Engineer: The target is divalent-cation tolerance protein CutA.

Target sequence: MRYLVVFITCSNTKEADKIAQTLLKLKLTACANLIPEIKSVYWWQGKIENSSETMMILKTKTSLLSKLIKEVKKLHSYSVPEIIALPITKGNPDYLKWINESVRA

Starting binder: GEPYLYFNTDDPEFMEDARELAQEALYRLAPDDMPLEEADKYLAELKADLKDFVKKYEGQTLSESAAFNIIAGFVKDFLAAQ

Here is the predicted structure of the unmutated complex.
Amino acid sequence: MRYLVVFITCSNTKEADKIAQTLLKLKLTACANLIPEIKSVYWWQGKIENSSETMMILKTKTSLLSKLIKEVKKLHSYSVPEIIALPITKGNPDYLKWINESVRA
Amino acid sequence: GEPYLYFNTDDPEFMEDARELAQEALYRLAPDDMPLEEADKYLAELKADLKDFVKKYEGQTLSESAAFNIIAGFVKDFLAAQ
């Protein structure tokens, strides 16, 4: 069984909350943590730009990632949204079991 | 290195891993607009036939990438027949 932490950057917390609620209802994620204000620093059109954004941290299974990405892209205001995943190599086994039980089988 | 799977259809842990690869392949290969209820139905049908399919590879040790490609081929053929 393979689990993922998924990071998604949104333009604001309202957008992030809407995406989180939708993914939870579809059982594509077990948990979403929202960090309502981050400072993003990035390259844009040859210059370094700054913005205030919201970070989402999701927990799910590898088998659901493709569907999760497709659903986020339908809702996300950005044309190329940041959606990246890292494997959870170790964790509390009770918590990992809970992820499995909380998402689509 | 990448993980390897020993194909043993009598091992419940192997069969669970195989079912997870089939689910991953289904969501990658299915049309973007497939309703979740339809995906659930297809996954149940795929799982029912999966053991007989992977038995062709019994006793082989394959990389996770190779195992995924084999099972994705099975899922692709299933979808083409729908």
């Amino acid at each position: 069984m393979r689990y993922l932490v998924v990071f998604i950057t949104c333009s604001n917390t309202k957008e992030a909350d809407k995406i989180a609620q939708t993914l939870l209802k579809l059982k594509l994620t077990a948990c979403a943590n929202l960090i309502p204000e981050i400072k993003s620093v990035y390259w844009w059109q040859g210059k370094i730009e700054n913005s205030s954004e919201t970070m989402m941290i999701l927990k799910t299974k590898t088998s659901l990632l493709s569907k999760l990405i497709k659903e986020v892209k339908k809702l996300h205001s950005y044309s190329v949204p940041e959606i990246i995943a890292l494997p959870i190599t170790k964790g509390n086994p009770d918590y990992l079991k809970w992820i499995n039980e909380s998402v689509r089988a | 290195g990448e993980p390897y799977l020993y194909f043993n259809t009598d091992d419940p842990e192997f069969m669970e891993d195989a079912r997870e690869l089939a689910q991953e392949a289904l969501y990658r290969l299915a049309p973007d607009d497939m309703p979740l209820e339809e995906a659930d139905k297809y996954l149940a049908e795929l799982k029912a036939d999966l053991k007989d399919f992977v038995k062709k590879y019994e006793g082989q040790t394959l990389s996770e990438s190779a195992a995924f490609n084999i099972i994705a081929g099975f899922v692709k053929d299933f979808l083409a027949a729908q």

Analyst: Every structure and outcome here is computed, not measured.

Engineer: The binder's E24, in helix 1, rests against target S63. I need something at least as good as the reference, our best design so far. Does E24L clear that bar?

Analyst: No, it is predicted to fall short. Leucine still touches S63, so the contacts don't explain the drop.

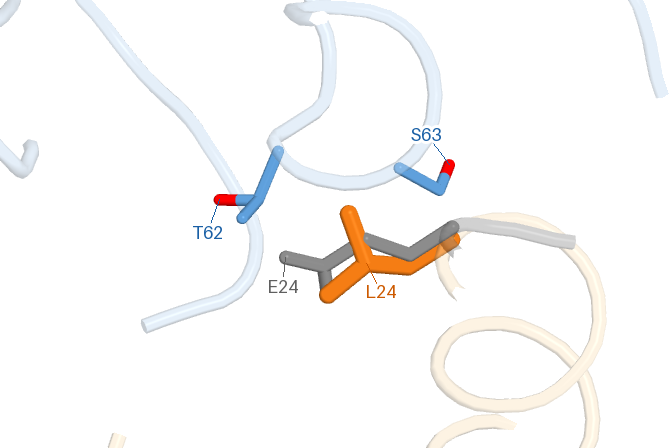
E24L beside target T62 and S63, with the old side chain gray, the new one orange and target residues blue. In every panel, a dashed line is a polar contact in that particular model; only those that persist from model to model count as bonds in the text.

Engineer: E20 touches target M1, forms a salt bridge with K61 and hydrogen-bonds to S63. Is E20I worth it?

Analyst: Probably not; binding is predicted to fall. No reliable pose emerges, but isoleucine can form neither polar link, which may be the cost.

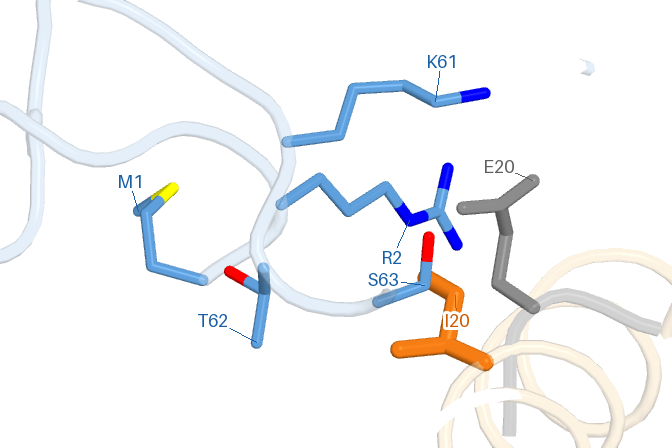
E20I with target M1, R2, K61, T62 and S63.

Engineer: R28 only grazes target S66 and K70. Does R28Q weaken binding?

Analyst: Not weaker, just equivalent in the prediction. Glutamine stays similarly peripheral, though binder E20 loses its hydrogen bond to target S63.

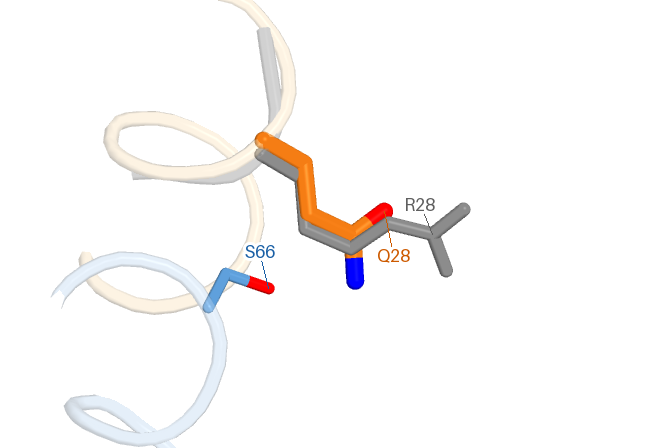
R28Q with target S66.

Engineer: E64, in helix 3, lies against target R2 and pairs with its charge. Does E64D measure up to the reference?

Analyst: Yes, it is predicted to match it. The shorter aspartate keeps the salt bridge without the packing. Binder D17 gains a bridge to target R2, perhaps compensating, while binder E20 loses its bond to target S63.

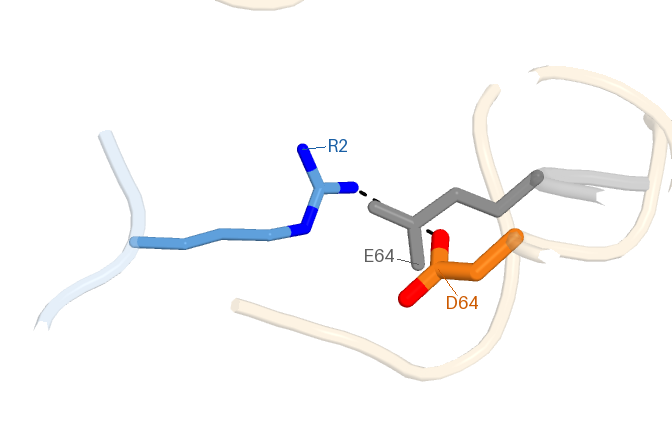
E64D with target R2.

Engineer: Q23, in helix 1, touches target S63 and hydrogen-bonds to it and to the A105 backbone. Is Q23L worthwhile?

Analyst: Not for binding; no change is expected. Leucine stays against S63 without either hydrogen bond, suggesting that glutamine's bonds bring little net benefit.

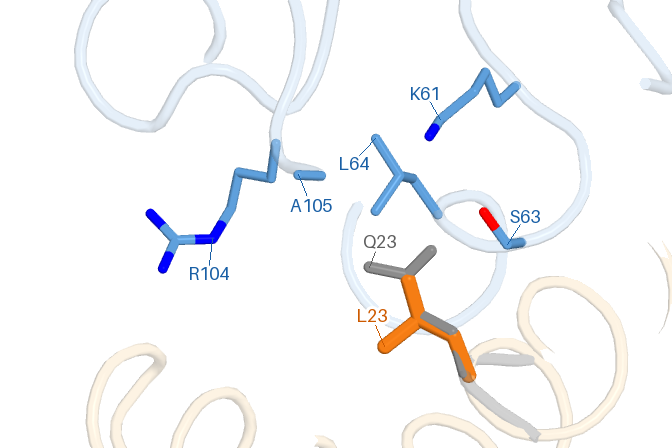
Q23L with target K61, S63, L64, R104 and A105.

Engineer: The binder's loop residue D32 leans on target K70 and forms a salt bridge with it. Would D32E bind more weakly?

Analyst: No, predicted binding is equivalent. Glutamate keeps the contact but loses the bridge, so that pairing seems dispensable.

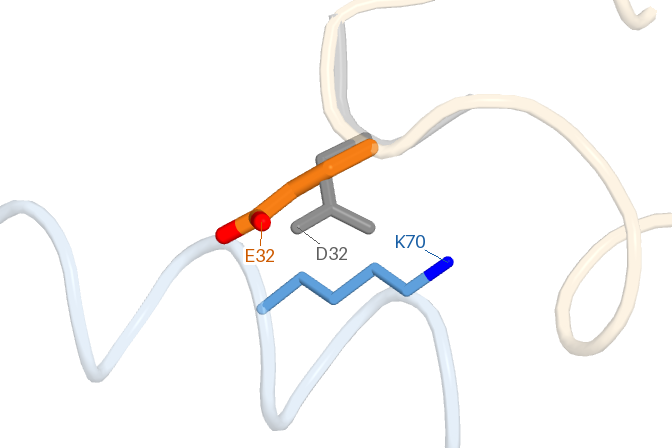
D32E with target K70.

Engineer: L43, in helix 2, just brushes target A105. Is L43M at least as good as the reference?

Analyst: Yes, a predicted match. Methionine finds no lasting target contact, so this position probably contributes little. Binder R19 nears the like-charged target K61, and binder E20 loses its bond to target S63, without evident cost.

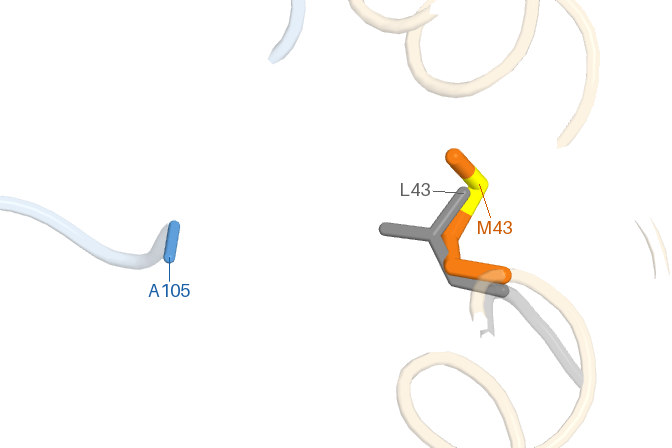
L43M with target A105.

Engineer: D17, in helix 1, scarcely reaches target M1. I'm thinking about D17R. Worth it?

Analyst: Probably not; weaker binding is expected. Arginine lies against target R2, where the positive charges may repel. Binder E20 also loses its polar links to target K61 and S63, and binder E64 its packing against R2.

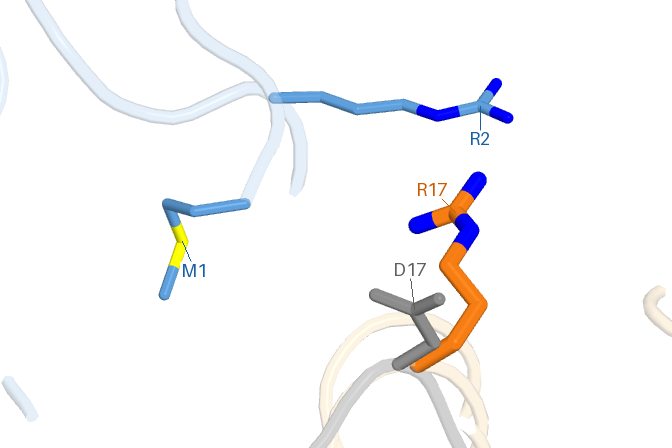
D17R with target M1 and R2.

Engineer: Its neighbor E16 sits against target M1. Does E16D make a weaker binder?

Analyst: Not weaker, just equivalent as modelled. Aspartate makes no consistent target contact, suggesting that this touch on M1 matters little.

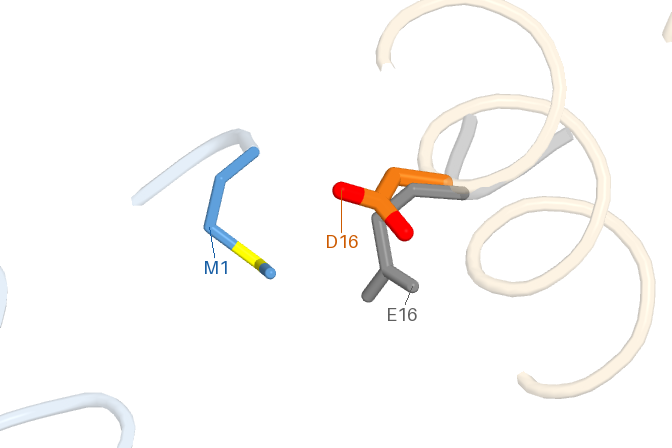
E16D with target M1.

Engineer: Back to Q23, with its hydrogen bonds to target S63 and the A105 backbone. Does Q23R clear the bar?

Analyst: Yes, and it is predicted to surpass it, becoming the reference. Arginine keeps those bonds, reaches target L64 and adds a bond to the R104 backbone. Its length and multiple hydrogen-bond donors may outweigh sitting near the positive target K61.

Elsewhere, binder R19 bonds to the target's A105 backbone, E20 settles against target S63, and the binder's M34 gains a backbone hydrogen bond with target K67. Binder Y27 loses contact with target L64.

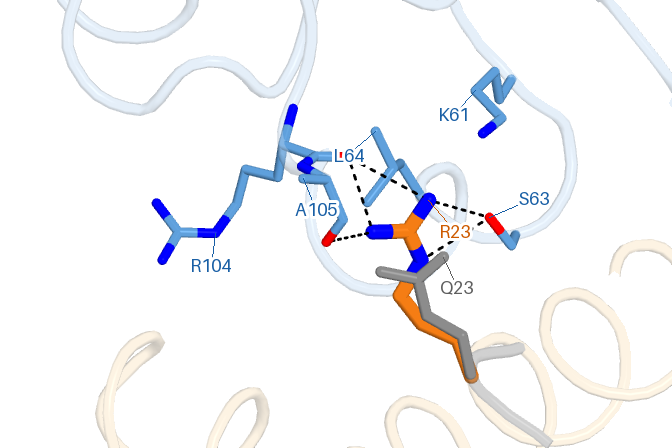
Q23R with target K61, S63, L64, R104 and A105.

Engineer: With Q23R carried forward, L21 in helix 1 only skims target R2. Is L21W worth adding?

Analyst: Probably not; binding is predicted to decline. Tryptophan presses against R2, while binder E64 loses its packing there and binder R19 its bond to target A105. The bulky ring may displace more useful contacts.

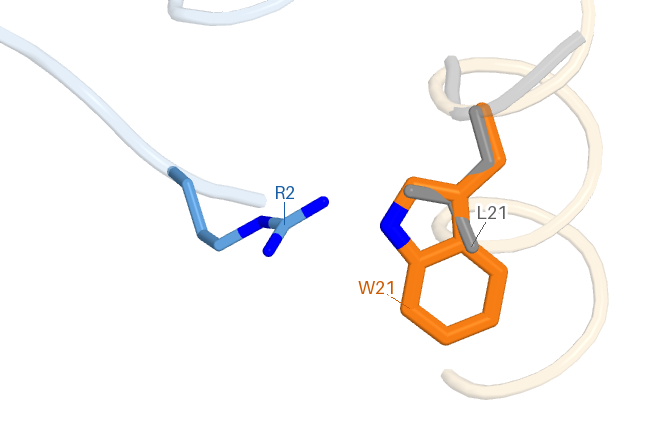
L21W with target R2.

Engineer: D17 now hydrogen-bonds to the backbone of target M1. Does D17Y weaken the binder?

Analyst: Yes, it is predicted to be weaker. Tyrosine trades that bond for contact with target R2, and binder R19 and M34 lose their hydrogen bonds. Since arginine also fares worse here, added bulk or loss of the acid may be responsible.

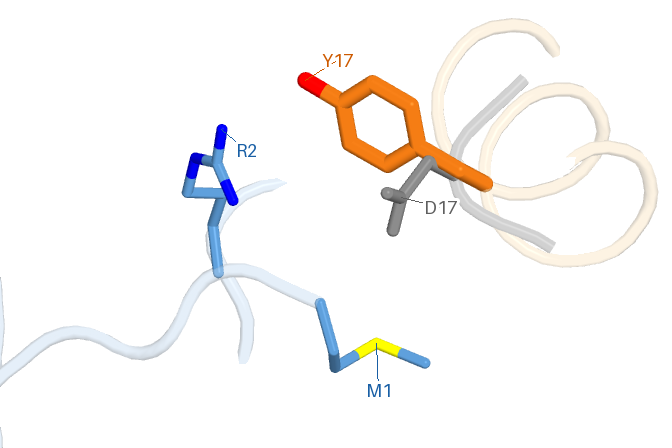
D17Y with target M1 and R2.

Engineer: R19, in helix 1, hydrogen-bonds to the target's A105 backbone. Does R19K hold up against the reference?

Analyst: No, it is predicted to fall far short. Lysine holds no stable target contact, binder E16 leaves target M1, and binder M34 loses its bond to target K67. Charge alone seems insufficient; arginine's reach and forked tip probably matter.

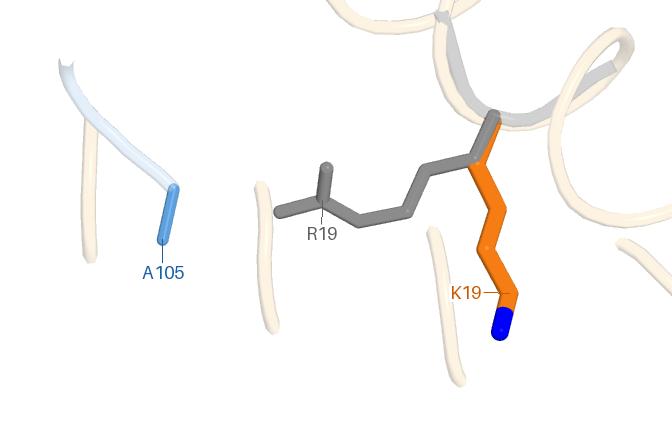
R19K with target A105.

Engineer: L36, in helix 2, nestles against target L26, K67 and R104. Is L36Q worth making?

Analyst: Probably not; predicted binding drops. Glutamine retains only R104. Binder R19 and M34 lose their hydrogen bonds, and E20 its packing against target S63. A polar amide may poorly suit a patch of leucine and the hydrocarbon stems of lysine and arginine.

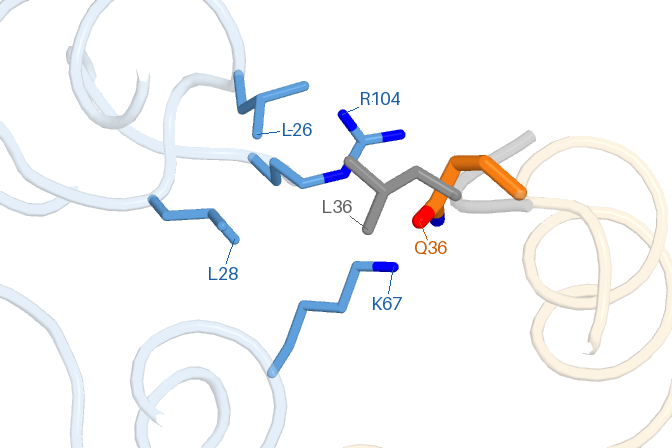
L36Q with target L26, L28, K67 and R104.

Engineer: R23 touches target S63 and L64, and bonds to S63 and the R104 and A105 backbones. Does R23E weaken binding?

Analyst: Yes, it is predicted to be much weaker. Glutamate keeps S63 and gains a salt bridge with target K61, but loses L64 and both backbone bonds. Binder E16, D17 and R19 also lose contacts, although E20 gains a bridge to target R2 and Y27 regains target L64. Holding the target's tail likely matters more than complementing K61.

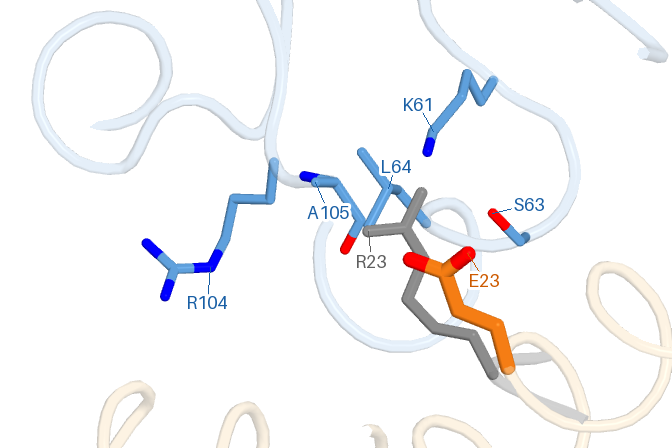
R23E with target K61, S63, L64, R104 and A105.

Engineer: Returning to L36, against target L26, K67 and R104, does L36V meet the bar?

Analyst: Yes, and it is predicted to surpass it by a wide margin, becoming the reference. Valine keeps K67 and R104 but gives up L26. Given the result with glutamine, a compact nonpolar group may fit best, though the contacts don't explain so large a gain.

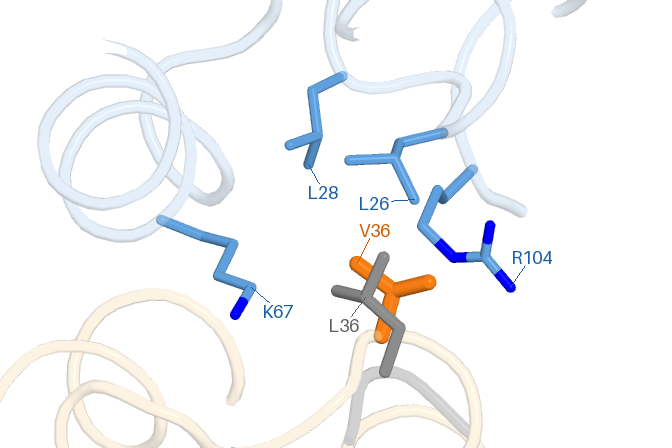
L36V with target L26, L28, K67 and R104.

Engineer: Which design is best overall?

Analyst: Q23R/L36V, predicted to bind far better than the start, with a confidently modelled interface.

Final binder: GEPYLYFNTDDPEFMEDARELAREALYRLAPDDMPVEEADKYLAELKADLKDFVKKYEGQTLSESAAFNIIAGFVKDFLAAQ

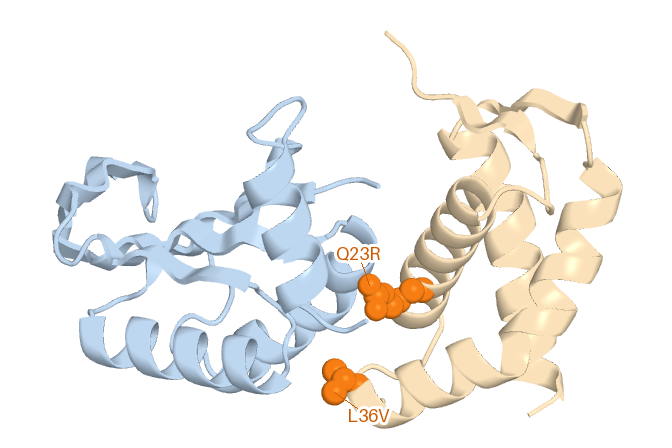
The final complex, with the target pale blue, the binder pale orange and the Q23R/L36V side chains as orange spheres.

Engineer: What does this target want from a binder?

Analyst: The predictions favor arginines at binder positions 19 and 23, hydrogen-bonding to the backbone of the target's tail, and glutamate at 20 facing target K61 and S63. They favor keeping binder D17 and E24, which in the final model engage target M1 and R2 respectively, and placing a small nonpolar valine at 36 against target K67 and R104.

Binder Y27 and D40 also contact the target but are untested, while positions 16, 28, 32, 43 and 64 tolerate the mutations tried. The predictions argue against bulky residues at 17 or 21, lysine at 19, nonpolar replacements at 20 or 24, glutamate at 23 and glutamine at 36.